Reshaping a nanobody against Maturase K

A tyrosine on one of the strands of Maturase K lies at the heart of this site, with the CDR3 loop of our starting nanobody gathered around its ring. All the structures and binding effects described here are computed, and none has been measured.

The target sequence: MINLCDISHFNLSGDGEQTSSIEHLILDNIRINLYHIYSIAPVLRTLDTIIDPYSVNHIKHNFPPEYLSKLSIKFFGHFNLSTMKQLLREITRLVHLTIVAYDIYNDIIDGFAWERILANIITFKFLFSFHESTWTQEPIELESFRTPFWLENKHWYIKYDRCTVSGFLLLYSIPYFNNTYPWVHIKGPIITKSTGPDIFSLSNINHLNVNYESPINTEILCRFTNLQRLEESLYRKERLFIDSRYCSLY

The starting nanobody: QWQLVESGGGLVQAGGSLRLSCTASGFTVEPIWNAWYRQTAGNEREWVAFIHSDGIINYAKSVKGRFTISRDNAKNTVYLQMNSLKPEDTAVYYCATLVLDERIFQLYLYWGQGTPVTVSS

Structure prediction before any mutation:
């Protein structure tokens, strides 16, 4: 468990609000009200945290720290495009953006809509997971991610995976960047589409975090062609070294 | 140590009704959603009904209007009320729960053992 900074440790019983000189903040295991972080860390330059999507929708507090240039956020639940636009528009110096979002509404999946928001972004990485029951358009088309902005100006390529049995959908940047794959424990065949070279989209991952107490989808593992090690970081259970070469025989 | 236990399956005549229950134990984090899936003989498992943590409900086209999913949070129990049953509804029914482990930001789909439903004509 890595906890670089826990905002709850700033609790000043009965005292007024304090501000911090923190420039780089990584929060694990805690969902945070993003605007509260803005108020207590006014000189923040980089932020990596799990956010509460309701906090973005409900409270108009403070503007982002002026020099915030790198944002890595994870969240789950009811996050729509207008909320995302509002959140990102306010961070005027943002150049590095990573978003991992599970159980989202489908309106956020519109490449045209992202172009204005992402104009000044140098690195953009994302992983979106949702279920087809929440999807308002079928089938999913990637054409809005095939504009000159995406392909020629930014060279940003994406991949779409659909698990046909479970109805889960995954939309993500390639090459893959996350140390987890959301469906590693979700059984079923996968249909994929891509806007870029597909051959090595998952090949840069050598280690993947899993939970050994849940069934592992071996079809998923075989798609990670350079996978050398499956790790379980939960509760300090023993780590296993698995040679992925046997996946070709199943 | 998540456990999902289904009950309420059995043999029923076409046009009849059944109510399936799924009780969760070891549940320390609210699920993202609860669902019922079914598997007919010779086919893959398919989703039937979803209830999201915010109360949004979705049904597969084949059961919409006949099946109703509901949840009792106090009992950690999810129900599937199946009315106007048809022989093609014959399947093993599985409850499922989607959970997020926020520590590694990983999704898990937990399954019950399944409860068979046979609809005879």
């Amino acid at each position: 468990m890595i906890n670089l900074c826990d905002i709850s440790h700033f609790n000043l019983s009965g005292d007024g609000e304090q501000t911090s000189s923190i420039e780089h903040l990584i929060l694990d295991n805690i969902r945070i009200n993003l605007y509260h972080i803005y108020s207590i860390a006014p000189v923040l330059r980089t932020l990596d945290t799990i956010i509460d999507p309701y906090s973005v929708n409900h409270i108009k507090h403070n503007f982002p720290p002026e020099y915030l240039s790198k944002l890595s956020i994870k969240f789950f639940g009811h996050f729509n495009l207008s909320t995302m636009k509002q959140l990102l528009r306010e961070i005027t110096r943002l150049v590095h953006l990573t978003i991992v979002a599970y159980d989202i509404y489908n309106d956020i999946i519109d490449g045209f809509a992202w172009e204005r928001i992402l104009a000044n972004i140098i690195t953009f990485k994302f992983l979106f997971s949702f279920h087809e029951s929440t999807w308002t358009q079928e089938p999913i088309e990637l054409e809005s991610f095939r504009t000159p902005f995406w392909l020629e100006n930014k060279h940003w390529y994406i991949k779409y995976d659909r698990c046909t049995v479970s109805g889960f959908l995954l939309l993500y940047s390639i090459p893959y960047f996350n140390n987890t794959y959301p469906w590693v424990h979700i059984k079923g065949p996968i249909i994929t589409k891509s806007t870029g070279p597909d051959i090595f989209s998952l090949s840069n991952i050598n280690h993947l975090n899993v939970n050994y107490e849940s069934p592992i989808n071996t079809e998923i593992l075989c798609r990670f062609t350079n996978l050398q090690r499956l790790e379980e970081s939960l509760y300090r259970k023993e780590r296993l070294f698995i040679d992925s070469r046997y996946c070709s025989l199943y | 140590q998540w456990q999902l236990v289904e009950s309420g399956g059995g043999l029923v005549q076409a046009g009849g009704s059944l109510r399936l229950s799924c009780t969760a134990s070891g549940f320390t984090v609210e699920p993202i959603w609860n669902a019922w899936y079914r598997q007919t003989a010779g086919n893959e498992r398919e989703w039937v009904a979803f209830i999201h943590s915010d109360g949004i409900i979705n049904y597969a086209k084949s059961v919409k209007g006949r099946f109703t999913i509901s949840r009792d949070n106090a009992k950690n129990t999810v129900y599937l009320q199946m009315n106007s049953l048809k022989p093609e509804d014959t399947a093993v029914y599985y409850c499922a729960t989607l959970v997020l482990d926020e520590r590694i930001f990983q999704l898990y789909l937990y399954w019950g053992q399944g409860t068979p439903v046979t609809v005879s004509s």

Numbering runs sequentially along each chain, with no antibody scheme, which makes that tyrosine the target's Y102. Every change is made to the nanobody, and each round is compared with the template, the best design up to that point.

Round 1. N58D+L100N alters two loops. In CDR2, N58 hydrogen-bonds to the backbone of target S133, while in CDR3, L100 rests on target F76 and Y102. The modelled interface deteriorates sharply, and the template stays. No reliable pose emerges, so there are no new contacts to read. Losing a greasy contact with two rings is a plausible cost, but the added charge could also be responsible.

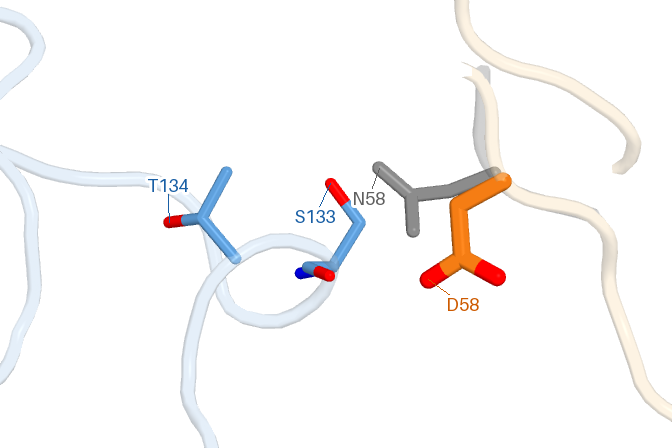
N58D near target S133 and T134, with the variant laid onto the earlier pose, the old side chain gray, the new one orange and target residues blue. These views use one predicted model apiece and draw its polar contacts as dashes; a bond that most other predictions lack is treated as absent in the text.

Round 2. F50Q+E102W replaces a CDR2 ring lying against target H131 and a CDR3 glutamate salt-bridged to target R31. The prediction is about level, and neither change is kept. Q50 hydrogen-bonds to target S133, and W102 spreads over target R31, I50 and F76. These contacts may simply offset those given up.

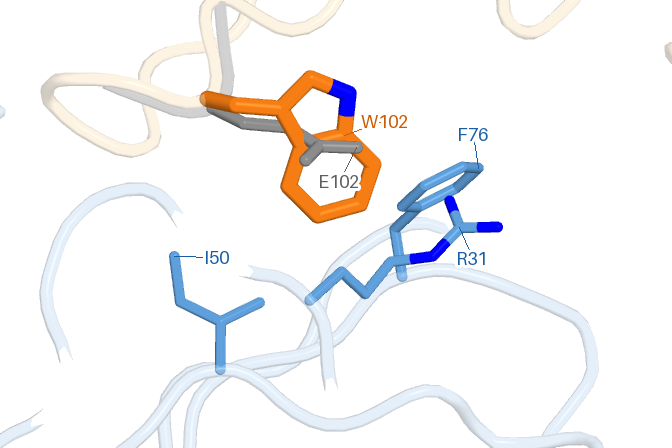
E102W with target R31, I50 and F76.

Round 3. In CDR3, L107 touches target Y102, and Y108 lies against target H185 and N211. L107I+Y108W is expected to leave affinity much as it is, so the template stands. I107 adds target P182 and W183, while W108 adds target V210. Touching more of the target does not by itself make a better design.

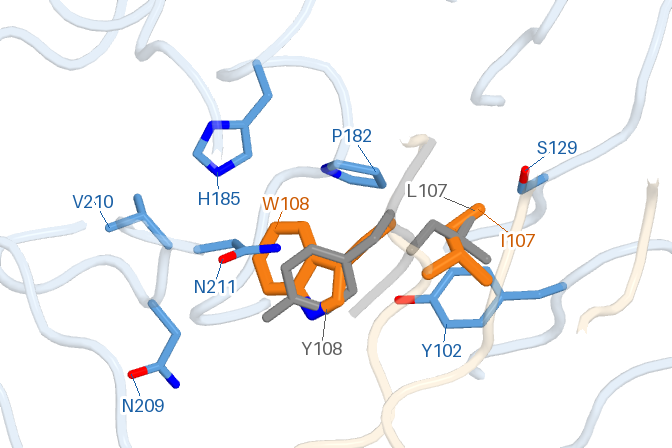
L107I and Y108W among target Y102, P182, H185, V210 and N211.

Round 4. F105I+L109Y removes a CDR3 ring nestled among target I50, K74, F75, V100 and Y102, and enlarges a leucine that meets target I186. The pair comes out far behind in the prediction and is dropped. I105 keeps a backbone hydrogen bond to target Y102 but touches only that residue and K74, while Y109 reaches target S166, F168 and I186. Isoleucine, which branches close to the backbone, may fit poorly, though the tyrosine could share the blame.

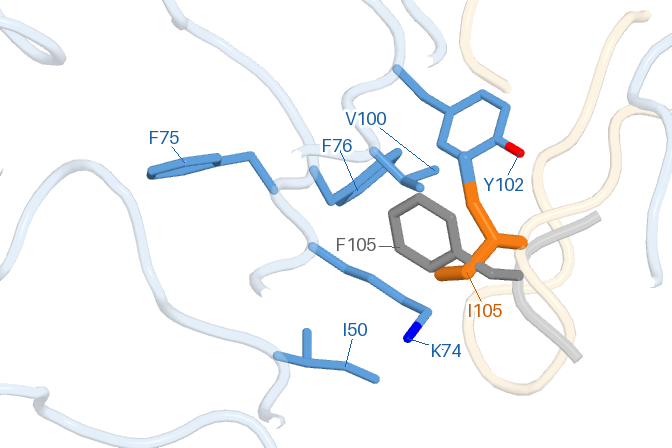
F105I with target I50, K74, F75, F76, V100 and Y102.

Round 5. F105E alone puts an acid in place of that same ring beside target K74 and Y102. The change is predicted to stabilize the complex and enters the template. E105 lies along target K74, F76 and Y102, forming a salt bridge with the lysine and a hydrogen bond with the tyrosine. Nearby, binder L107 gains a backbone hydrogen bond to target P182, and binder Y108 bonds to target N211. The benefit could come from the charge pair or from a slimmer side chain letting the loop settle.

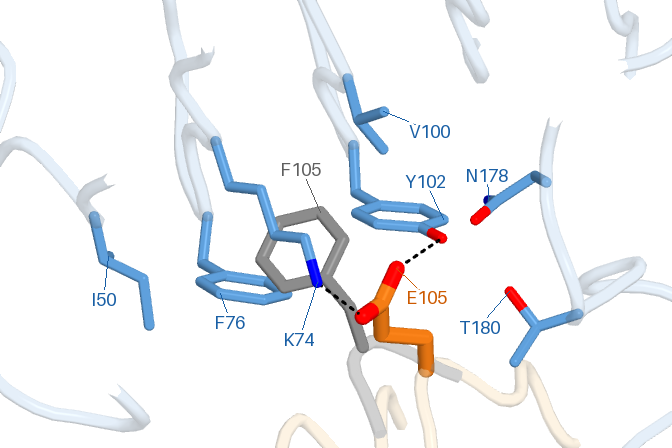
F105E with target K74, F76, Y102 and their neighbours.

Round 6. Y59A+L107V trims a CDR2 tyrosine with no lasting target contact and a leucine that now sits against target P182 and I186. This is expected to reduce affinity, and both are discarded. V107 keeps the backbone bond and touches target W183 and I186, while binder F50 slips off target H131. Valine may be too short, or Y59 may support CDR2 from within the nanobody.

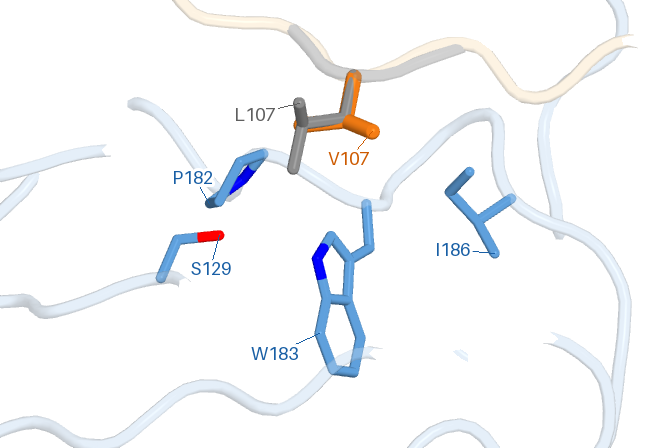
L107V with target S129, P182, W183 and I186.

Round 7. I56S+Y108L changes a CDR2 residue resting on target Y105 and the tyrosine that contacts target H185 and bonds to N211. The modelled interface holds steady, and the template is unchanged. S56 only grazes its partner, but L108 still covers both of its own, and binder D101 picks up a bond to target N211. Position 108 seems able to manage without a ring.

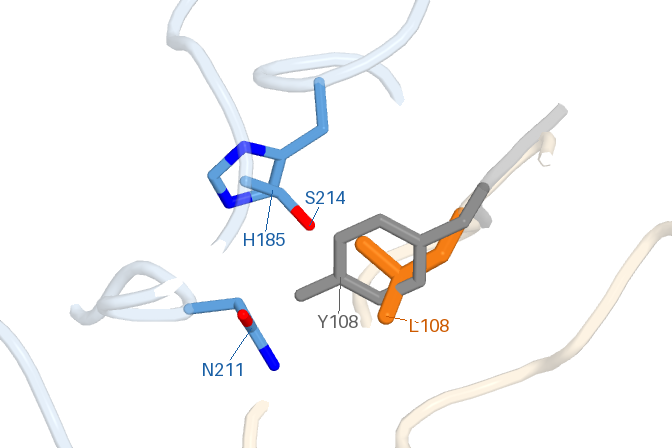
Y108L with target H185, N211 and S214.

Round 8. L107Y puts a large polar ring where leucine meets target P182 and I186. It finishes even in the prediction and is not adopted. Y107 extends to target Y102 and W183, and hydrogen-bonds to target S129 and the D103 backbone. Losses elsewhere, including the bond from binder D54 to target H78, may cancel those gains.

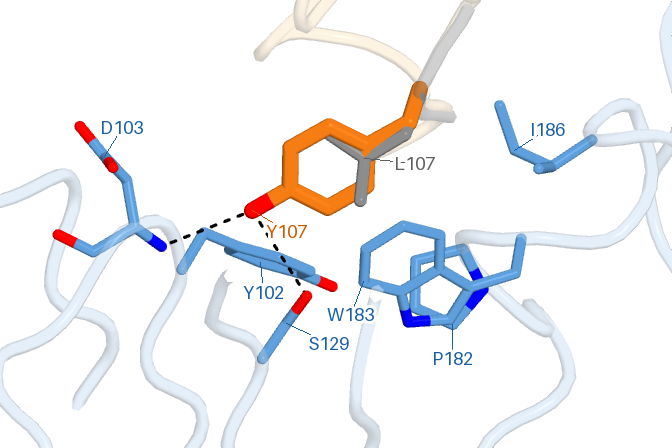
L107Y with target Y102, D103, S129, P182, W183 and I186.

Round 9. F50Y adds a hydroxyl to the ring that sits against target H131 and S133. The change is predicted to destabilize the complex, so phenylalanine stays. Y50 touches target S133 and T134 and leaves H131. Glutamine also left H131 in round 2 without a net penalty, so the likelier trouble is fitting a longer rigid side chain here.

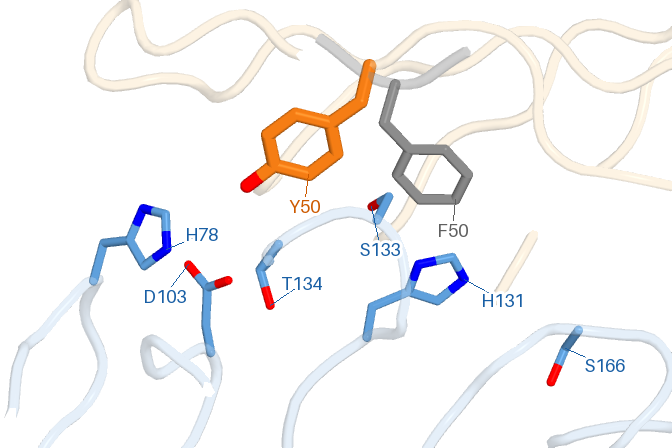
F50Y with target H131, S133, T134 and surrounding residues.

Round 10. E105F+Y108F restores the original ring in place of the glutamate paired with target K74, and removes the hydroxyl from the tyrosine bonded to target N211. A large drop in affinity is expected, and the template is retained. F105 returns to its old neighbours, F108 touches target H185 and N211 without a hydrogen bond, and binder L107 loses its backbone bond to target P182. Undoing round 5 probably explains part of the drop, with the hydroxyl's share unknown.

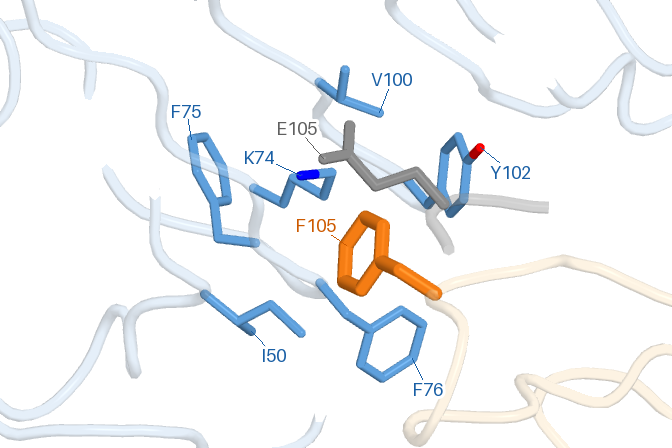
E105F with target I50, K74, F75, F76, V100 and Y102, the old binder laid onto the new pose.

Round 11. I32H+S53R changes a CDR1 isoleucine touching target D103 and a CDR2 serine with no regular partner. The modelled interface improves, and both changes join the template. H32 makes no persistent contact, while R53 forms a salt bridge with target D103, and binder H52 shifts its hydrogen bond from that aspartate to target S133. Giving the acid a positive neighbour in place of a greasy one is a likely reason, although neither change is tested alone.

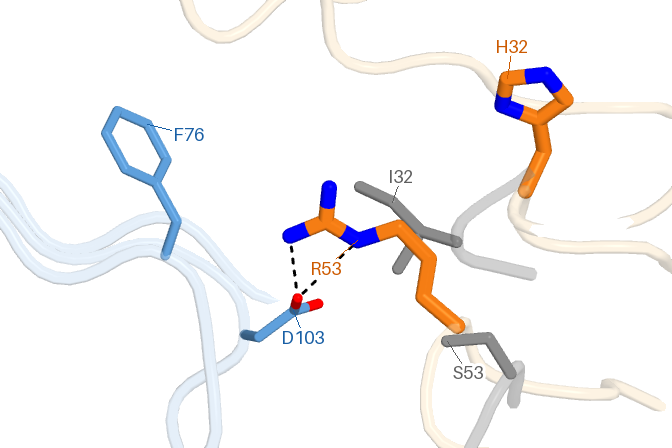
I32H and S53R with target F76 and D103.

Round 12. W33R replaces the CDR1 tryptophan that spans target D103 and F168. Predicted affinity hardly moves, and tryptophan remains. R33 makes a salt bridge with the aspartate but gives up the phenylalanine, which looks like an even trade of aromatic packing for charge pairing.

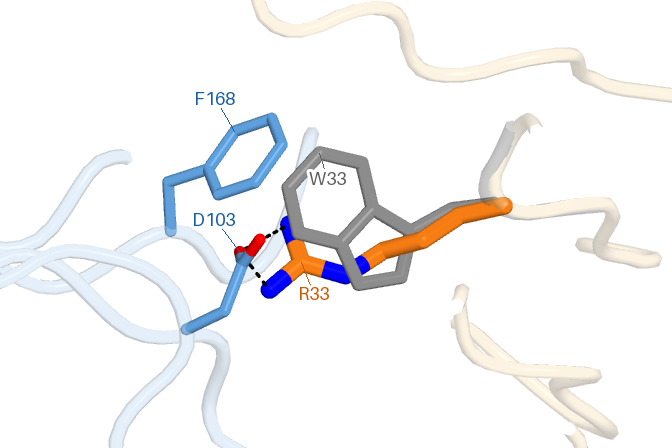
W33R with target D103 and F168.

Round 13. N58Y enlarges the asparagine lying against target S133. The variant ties with the template in the prediction and is set aside. Y58 also reaches target T134, and binder H52 regains its bond to target D103 as binder R53 loses its salt bridge there. There appears to be room for a ring, with no net reward.

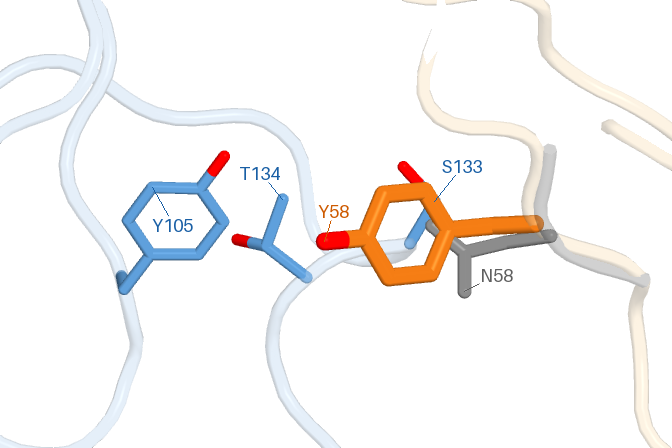
N58Y with target Y105, S133 and T134.

Round 14. L98A+L107I alters two CDR3 leucines that both touch target F168, with L107 also against target W183 and I186. The pair comes out ahead in the prediction and becomes the template. A98 still meets target F168, and I107 sits on target P182 and I186 with its backbone bond intact. Relief of crowding around the target's ring is one possible reason. L107I brought no net gain in round 3, but its companion change and template differed, so the credit cannot be divided.

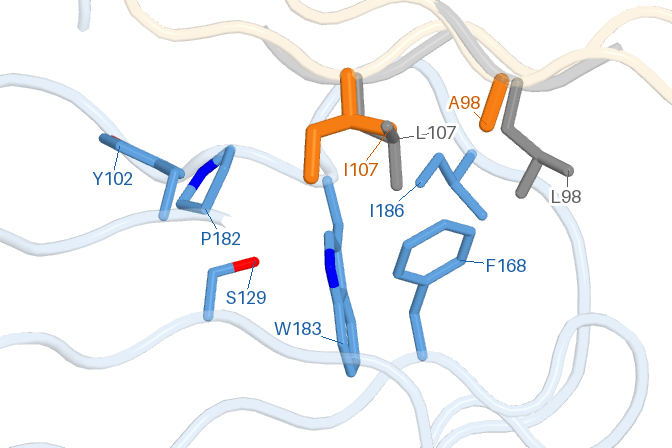
L98A and L107I with target Y102, S129, F168, P182, W183 and I186.

Round 15. E105L removes the charge from the residue that bridges to target K74 and touches target F76, Y102 and T180. The complex is predicted to be about as stable as before, and glutamate stays. L105 touches the same residues and bonds to target Y102 through its backbone, while binder I104 and Q106 gain bonds to target T180. The salt bridge thus looks dispensable, suggesting that shape contributed to round 5.

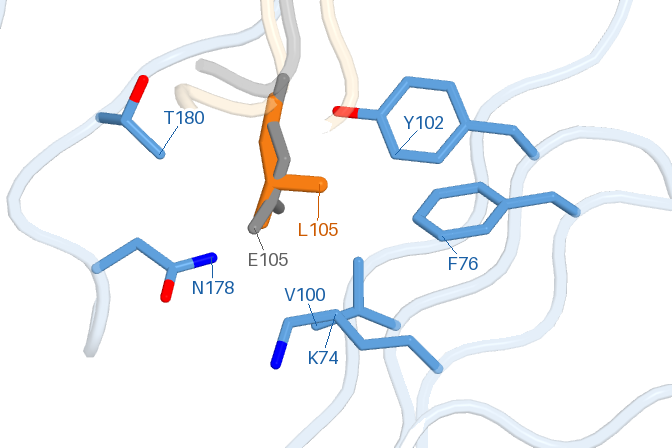
E105L with target K74, F76, V100, Y102, N178 and T180.

Round 16. E102R+L109I reverses the charge paired with target R31 and changes a leucine touching target S166. The modelled interface is neither better nor worse, and the pair is not kept. R102 stays on target F76 despite the like charge nearby, and I109 moves to target F168 and I186. Either this salt bridge matters little or the new packing makes up for it.

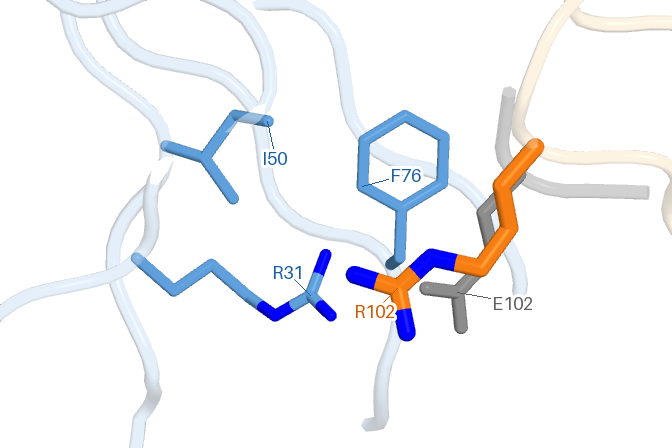
E102R with target R31, I50 and F76.

The best design overall is the template from round 14, carrying I32H+S53R+L98A+F105E+L107I. It comes out far ahead of the starting nanobody in the prediction, and its interface is modelled with confidence.

Its sequence: QWQLVESGGGLVQAGGSLRLSCTASGFTVEPHWNAWYRQTAGNEREWVAFIHRDGIINYAKSVKGRFTISRDNAKNTVYLQMNSLKPEDTAVYYCATAVLDERIEQIYLYWGQGTPVTVSS

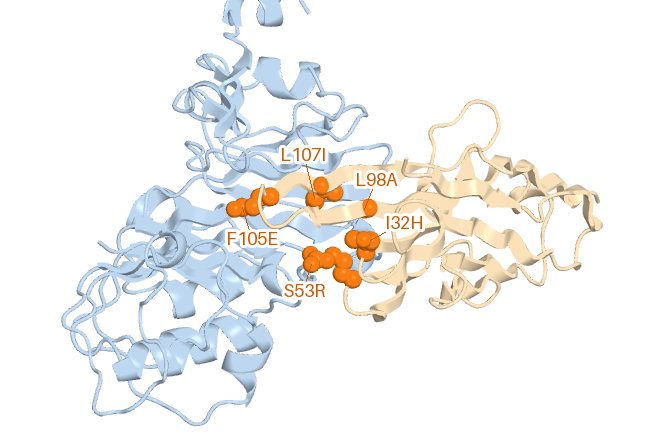
The whole final complex, with the target pale blue, the binder pale orange and side chains that differ from the start as orange spheres.

What the predictions favor against this target starts in CDR3. Position 105 suits a medium-sized side chain, glutamate or leucine, lying across target K74, F76 and Y102. Isoleucine at 107, its backbone bonded to target P182, is favored together with alanine at 98 beside target F168. Position 108 covers target H185 and N211, and accepts tyrosine, tryptophan or leucine in the combinations tried.

Outside CDR3, the predictions favor arginine at 53 near target D103, together with histidine at 32, although the final model shows that arginine packing against the aspartate and bonding to the backbone of target F76. Binder F50 and framework W47 cover target H131 and S133, and binder W33 spans target D103 and F168.

The predictions argue against phenylalanine at 105 and tyrosine at 50, and against the pairs N58D+L100N, F105I+L109Y, E105F+Y108F and Y59A+L107V, so keeping L100 against target Y102 is the cautious choice. Larger rings at 58, 102, 107 and 108 add contacts without a predicted gain, which suggests that fit matters more here than bulk.